Interviewer: The target is the DNA recombination protein RmuC from Gammaproteobacteria, and the starting design is a 78-residue minibinder.

Target: MRSLQSINTSLEADLREVTTRMEAAQQHADDKIRQMINSEQRLSEQFENLANRIFEHSNRRVDEQNRQSLNSLLSPLREQLDGFRRQFRTALVKKHRNVIP

Starting design: VPREEMTEEEQERRAEAQLDAMQAGFAAMSILDTGGPPEAMRRAIRDLERVKRRIPPGSSLARISDALIEQLRRRLAQ

Co-folded model of the target and the binder:
């Protein structure tokens, strides 16, 4: 009886410690996702500005040298966005995999 | 629906959809700039139509997606 109470008390303490660490990890994942959502808003504004420049350029029939410069800007932005999308997807998977029922 | 009134899961799905729409938009802009082959233009149109269904109607991203689709279709008709 006394040894079972001691084991039970130890297990309860261990369970509390694990639960606390899991809750802290979940809060960190939520904060990361919230930060990335805010960064997405700023990316969306930059995307809109770039799209509007492309539409204005297309309507003005500007020379071909400006086309080459625009493509030089588009390629690295696409790579940067693709990297951000992968990080966002990975963060979402981790958040939903690490939730304890 | 304003962002602060959505559930956390709805905010996550909306952000993911908007990122996907931006990626499809950048791909379409690159094709329009370089003059890619007709097959790439048709693929870009399909991708834009797919992601547009996941973003709010009437949003800036939705209007930009529609404008890109229109330009791609004009190029295909030449």
């Amino acid at each position: 009886m006394r040894s079972l109470q001691s084991i039970n008390t130890s297990l309860e303490a261990d369970l509390r410690e694990v639960t606390t660490r899991m809750e802290a990890a979940q809060q960190h994942a939520d904060d990361k996702i919230r930060q990335m959502i805010n960064s997405e808003q700023r990316l969306s504004e930059q995307f809109e500005n770039l799209a509007n420049r492309i539409f204005e350029h297309s309507n003005r029939r500007v020379d071909e040298q400006n086309r080459q410069s625009l493509n030089s800007l588009l390629s690295p932005l696409r790579e940067q966005l693709d990297g951000f999308r992968r990080q966002f997807r990975t963060a979402l998977v981790k958040k939903h995999r690490n939730v304890i029922p | 629906v304003p962002r602060e009134e959505m559930t956390e899961e709805e905010q996550e799905r909306r952000a993911e959809a908007q990122l996907d729409a931006m990626q499809a938009g950048f791909a379409a802009m690159s094709i329009l700039d370089t003059g890619g082959p007709p097959e790439a233009m048709r693929r870009a149109i399909r991708d834009l139509e797919r992601v547009k269904r996941r973003i709010p109607p009437g949003s800036s991203l939705a209007r930009i997606s529609d404008a890109l689709i229109e330009q791609l279709r004009r190029r295909l008709a030449q």

How does the design sit?

Designer: Its helix 1 lays L19, M22, F26 and M29 along a largely hydrophobic helical surface that includes target F47, L74, L81 and F88, with salt bridges nearby. Helix 3 covers target F47 and F55. Every structure and binding outcome here is computed, and none is measured.

Interviewer: Take I64L. Binder I64, in helix 3, rests against target F47, E48, A51 and F55. Would the variant bind less well than the start?

Designer: Yes, it is predicted to bind less well, and no reliable placement emerges. Leucine is the same size but branches differently, so shape probably matters here. I64 stays.

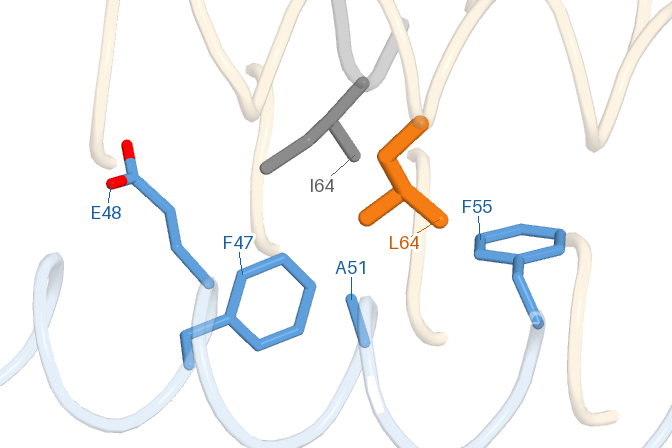
I64L, with the old side chain in gray, the new one in orange, and target F47, E48, A51 and F55 in blue. In every panel, a dashed line is a polar contact in that particular model; the text follows the consensus of the predictions, so the two can differ.

Interviewer: Binder A67, one turn along, touches target F55. Does A67V improve recognition?

Designer: No, predicted recognition worsens, and the binding geometry becomes uncertain. There may be no room for valine's extra methyl groups, so alanine remains.

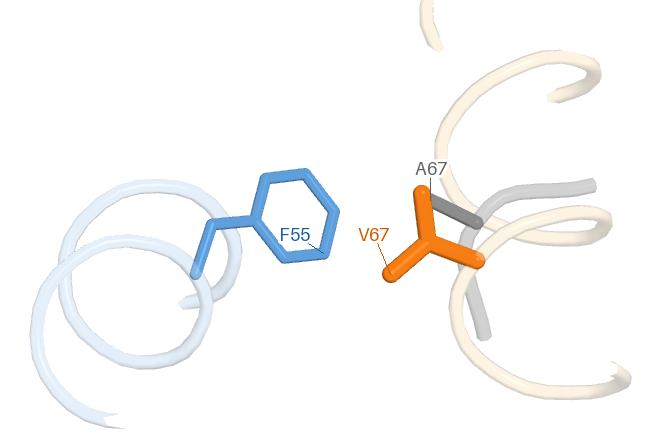
A67V beside target F55.

Interviewer: Binder Q11, in helix 1, grazes target I37. Is the Q11E variant expected to bind less well?

Designer: No, comparable binding is predicted. The similarly sized glutamate leans on target I37 without evident benefit. Only improvements enter the working design, so ties like this are dropped.

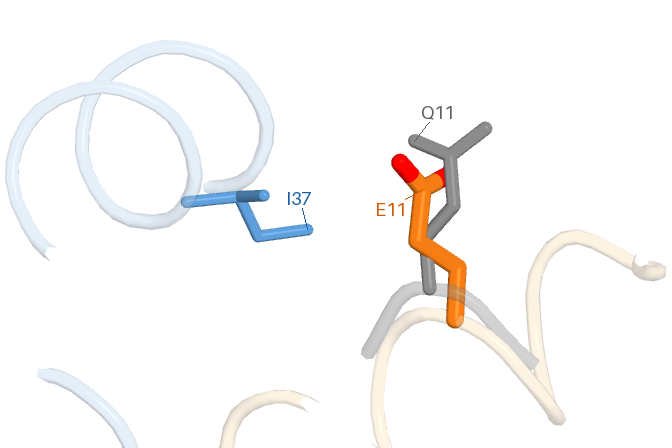
Q11E beside target I37.

Interviewer: Binder D33, late in helix 1, hydrogen-bonds to the backbone of target N71. Would D33W bind less well?

Designer: No, about as well in the predictions. Tryptophan meets target I54, H57, R67 and L70, with a backbone hydrogen bond to R67. Its bulk, or the lost N71 bond, may offset those gains.

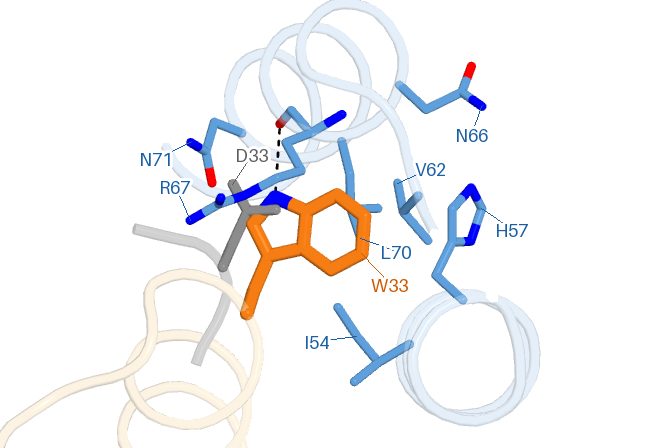
D33W among target I54, H57, R67, L70 and N71.

Interviewer: Binder M22, midway along helix 1, lies against target E40, L43, S44 and F47. Does M22D improve recognition?

Designer: No, modelled recognition worsens, with no dependable binding arrangement. Aspartate removes a hydrophobic side chain and would put negative charge near target E40, both plausible costs.

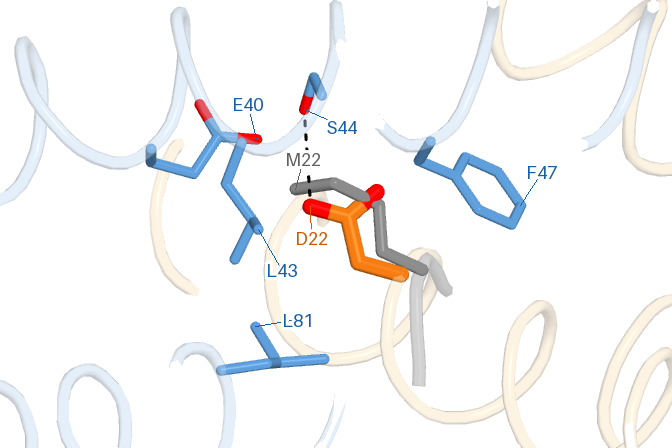
M22D with target E40, L43, S44, F47 and L81.

Interviewer: Binder R3, in a loop, forms a salt bridge with target E40 and touches Q41. Is the R3L variant predicted to bind less well?

Designer: No, similar binding is expected, although leucine makes no lasting contact. That loop's salt bridge apparently contributes little.

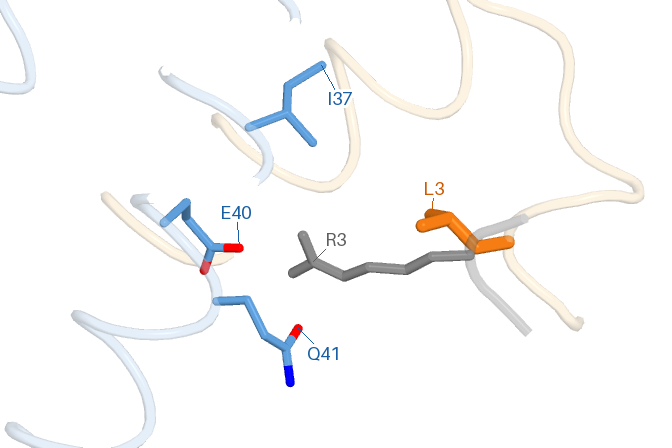
R3L with target I37, E40 and Q41.

Interviewer: This step is Q18Y/M22W. Both binder residues touch target E40 from helix 1, and M22 also meets L43, S44 and F47. Would the variant bind less well?

Designer: Yes, it is predicted to bind less well, and its placement is unresolved. Two large rings might crowd this patch, but neither substitution can be blamed alone.

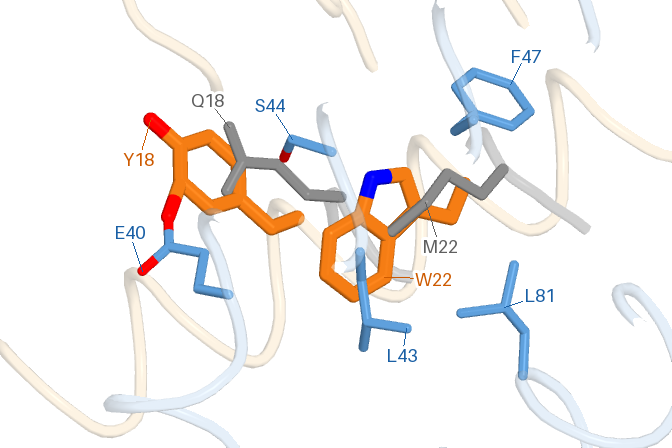
Q18Y/M22W with target E40, L43, S44, F47 and L81.

Interviewer: Binder E9, early in helix 1, just brushes target H96. Does E9L improve recognition?

Designer: No, predicted recognition is unaffected. Leucine brushes H96 just as lightly, and binder R3 loses its contact with target Q41. Position 9 seems peripheral.

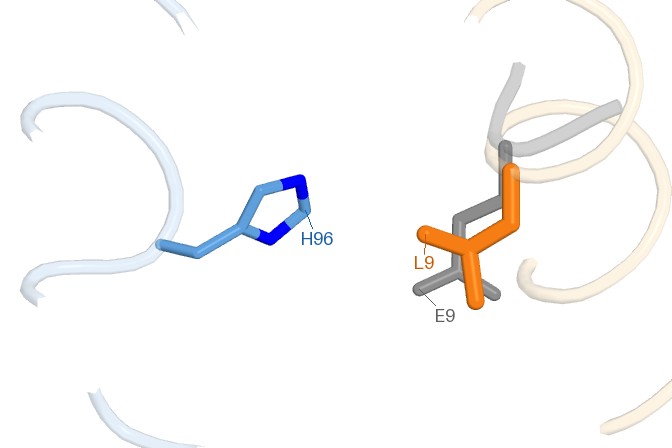
E9L near target H96.

Interviewer: Binder L68, in helix 3, sits on target F55. Is the L68M variant expected to bind less well?

Designer: No, comparable binding is predicted. Methionine covers the same ring, suggesting that either hydrophobic side chain serves.

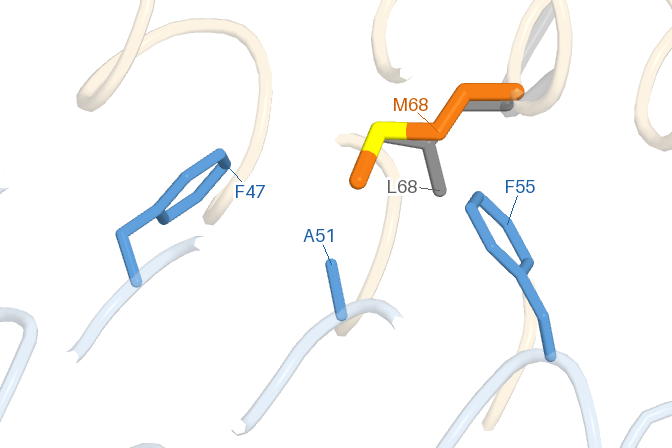
L68M with target F47, A51 and F55.

Interviewer: Now E8P/Q23S, in helix 1. Binder E8 forms salt bridges with target R34 and K95 but lies near the like-charged D30. Binder Q23 rests on target R85. Would the variant bind less well?

Designer: No, it is predicted to bind better, and it becomes the working design. P8 only skims target K95, S23 keeps the R85 contact and adds a hydrogen bond, and binder M22 now reaches target L81. Relief of repulsion or the new contacts could be responsible, but the substitutions' effects cannot be separated.

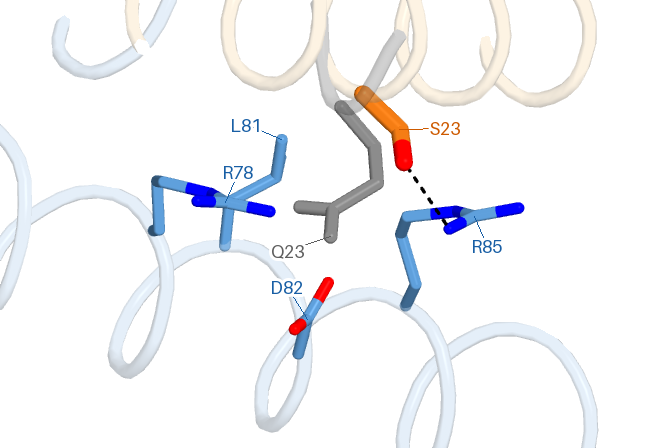
Q23S with target R78, L81, D82 and R85.

Interviewer: Consider Q11V/F26D. Binder Q11 grazes target I37, while binder F26, further along helix 1, nestles among target F47, L74, L77, R78 and L81. Does the pair improve recognition?

Designer: No, predicted recognition is far worse. The binder sits differently, with V11 on target F88 and D26 in a salt bridge with target R53. A charge probably suits the hydrophobic pocket poorly, though valine may also contribute.

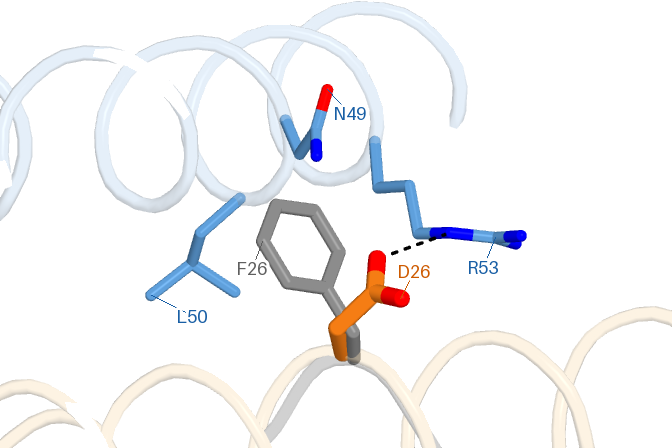
F26D, with the old binder laid onto the new pose, near target N49, L50 and R53.

Interviewer: Binder M29, in helix 1, spans target F47, L50, A51, I54 and L74. Is the M29V variant expected to bind less well?

Designer: Yes, it is predicted to bind far less well, without a trustworthy pose. Valine is probably too short to fill that space, and its branching suits helices less well.

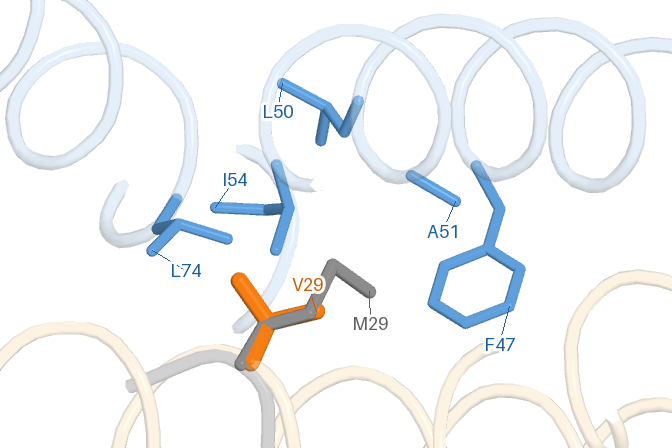
M29V among target F47, L50, A51, I54 and L74.

Interviewer: In the working design, Q18 hardly reaches target E40. Would Q18R bind less well?

Designer: No, it is expected to bind better. Arginine lies along target E40, forms a salt bridge with it and hydrogen-bonds to S44. Its reach and positive charge likely explain the gain, even as binder D33 loses contact with target L74. Q18R is kept.

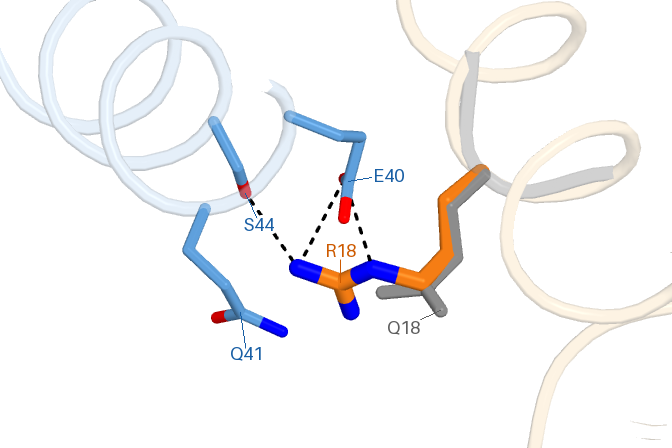
Q18R with target E40, Q41 and S44.

Interviewer: Binder D33 now only skims target N71. Does D33L improve recognition?

Designer: Yes, predicted recognition improves, and D33L is carried forward. Leucine settles against target I54, L70 and N71 with a backbone hydrogen bond to R67, while binder M29 picks up target L50. A medium hydrophobic side chain may fit this patch better than tryptophan, although D33W comes from an earlier working design.

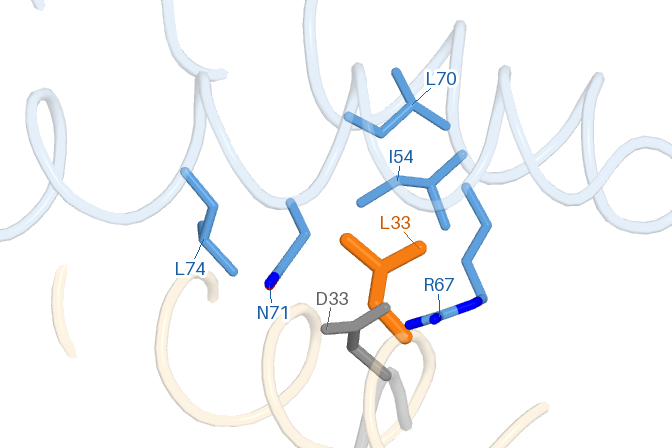
D33L among target I54, R67, L70, N71 and L74.

Interviewer: Binder F26 still contacts target F47, L74, L77, R78 and L81. Is the F26L variant expected to bind less well?

Designer: No, comparable binding is predicted. Leucine keeps those same neighbours, so an aromatic ring seems unnecessary. F26 stays.

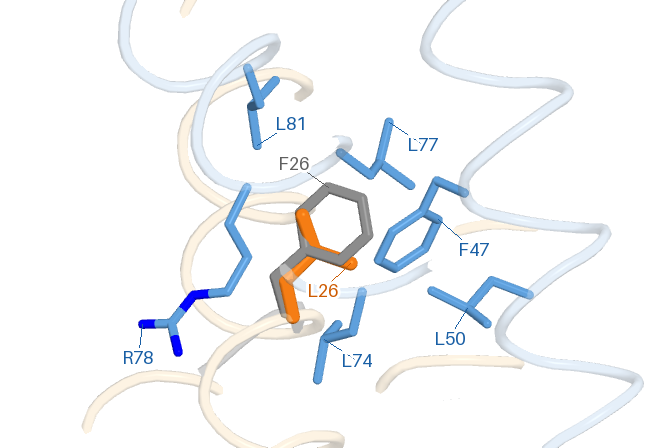
F26L among target F47, L74, L77, R78 and L81.

Interviewer: This step is E12T/F26W. Binder E12, in helix 1, touches target I33 and L92, forms a salt bridge with K95 and hydrogen-bonds to H96. Binder F26 occupies its pocket. Does the pair improve recognition?

Designer: No, modelled recognition worsens greatly. T12 touches target F88 and L92 but lacks the polar links. W26 contacts only target L74 and R78, hydrogen-bonding to the L74 backbone. The lost links, an oversized ring or both could explain it.

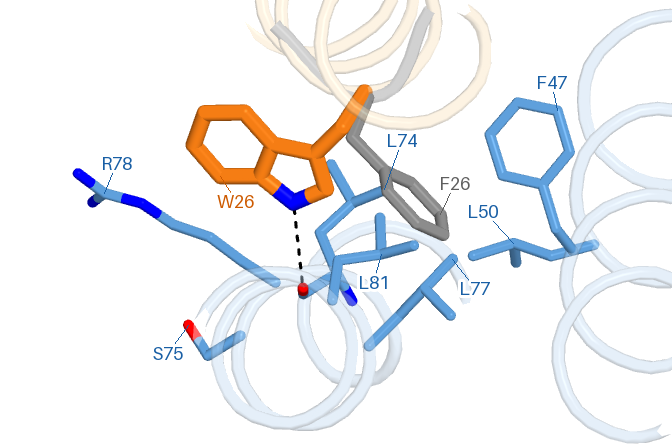
F26W with target F47, L74, L77, R78 and L81.

Interviewer: Binder R42, in helix 2, has no persistent target contact. Would R42E bind less well?

Designer: No, about as well by prediction. Glutamate does not engage the target either, which is presumably why the charge reversal is tolerated.

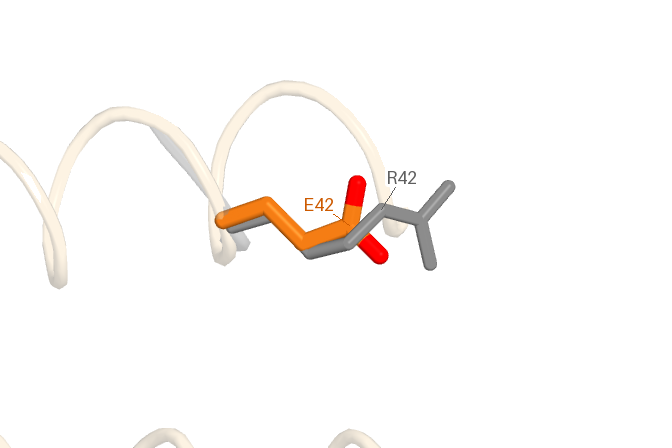
R42E, with no target residue close enough to be drawn.

Interviewer: Binder Q71, in helix 3, lightly brushes target F55 and S58. Is the Q71M variant predicted to bind less well?

Designer: No, similar binding is expected. Methionine sits more fully against both, but the added contact brings no clear gain, so Q71 remains.

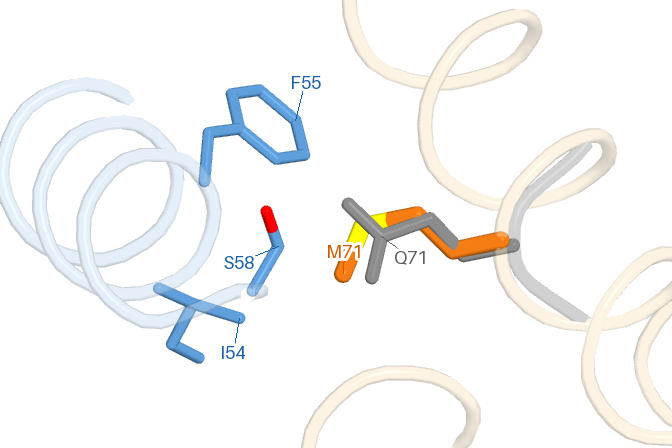
Q71M with target I54, F55 and S58.

Interviewer: Which design comes out best overall?

Designer: The one carrying E8P/Q18R/Q23S/D33L. It is predicted to bind far better than the start, with a confidently modelled interface.

Final design: VPREEMTPEEQERRAEARLDAMSAGFAAMSILLTGGPPEAMRRAIRDLERVKRRIPPGSSLARISDALIEQLRRRLAQ

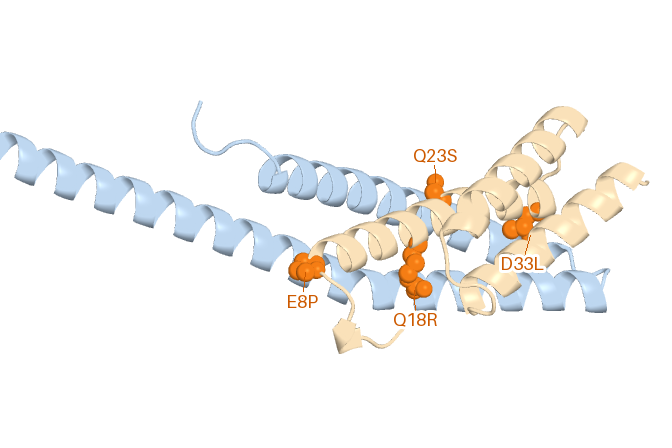
The whole final complex, with the target in pale blue, the binder in pale orange and the side chains that differ from the start as orange spheres.

Interviewer: What does this target want from a binder?

Designer: The predictions favor a hydrophobic stripe along binder helix 1: L19 against target F84 and F88, methionines at 22 and 29 around target F47, phenylalanine or leucine at 26, and leucine at 33 against target I54 and L70. On helix 3, facing target F55, they favor isoleucine at 64, a small alanine at 67, and leucine or methionine at 68.

Around that core, the favored design has complementary polar partners: binder R18 for target E40 and S44, binder D20 and S23 for target R85, and binder E12 for target K95 and H96. P8 and S23 are supported only as a pair.

The predictions argue against aspartate at 22, a short branched residue at 29, and even modest reshaping at 64 or 67. Aspartate at 26 and tryptophan at 22 or 26 also look risky, though that evidence comes only from paired substitutions.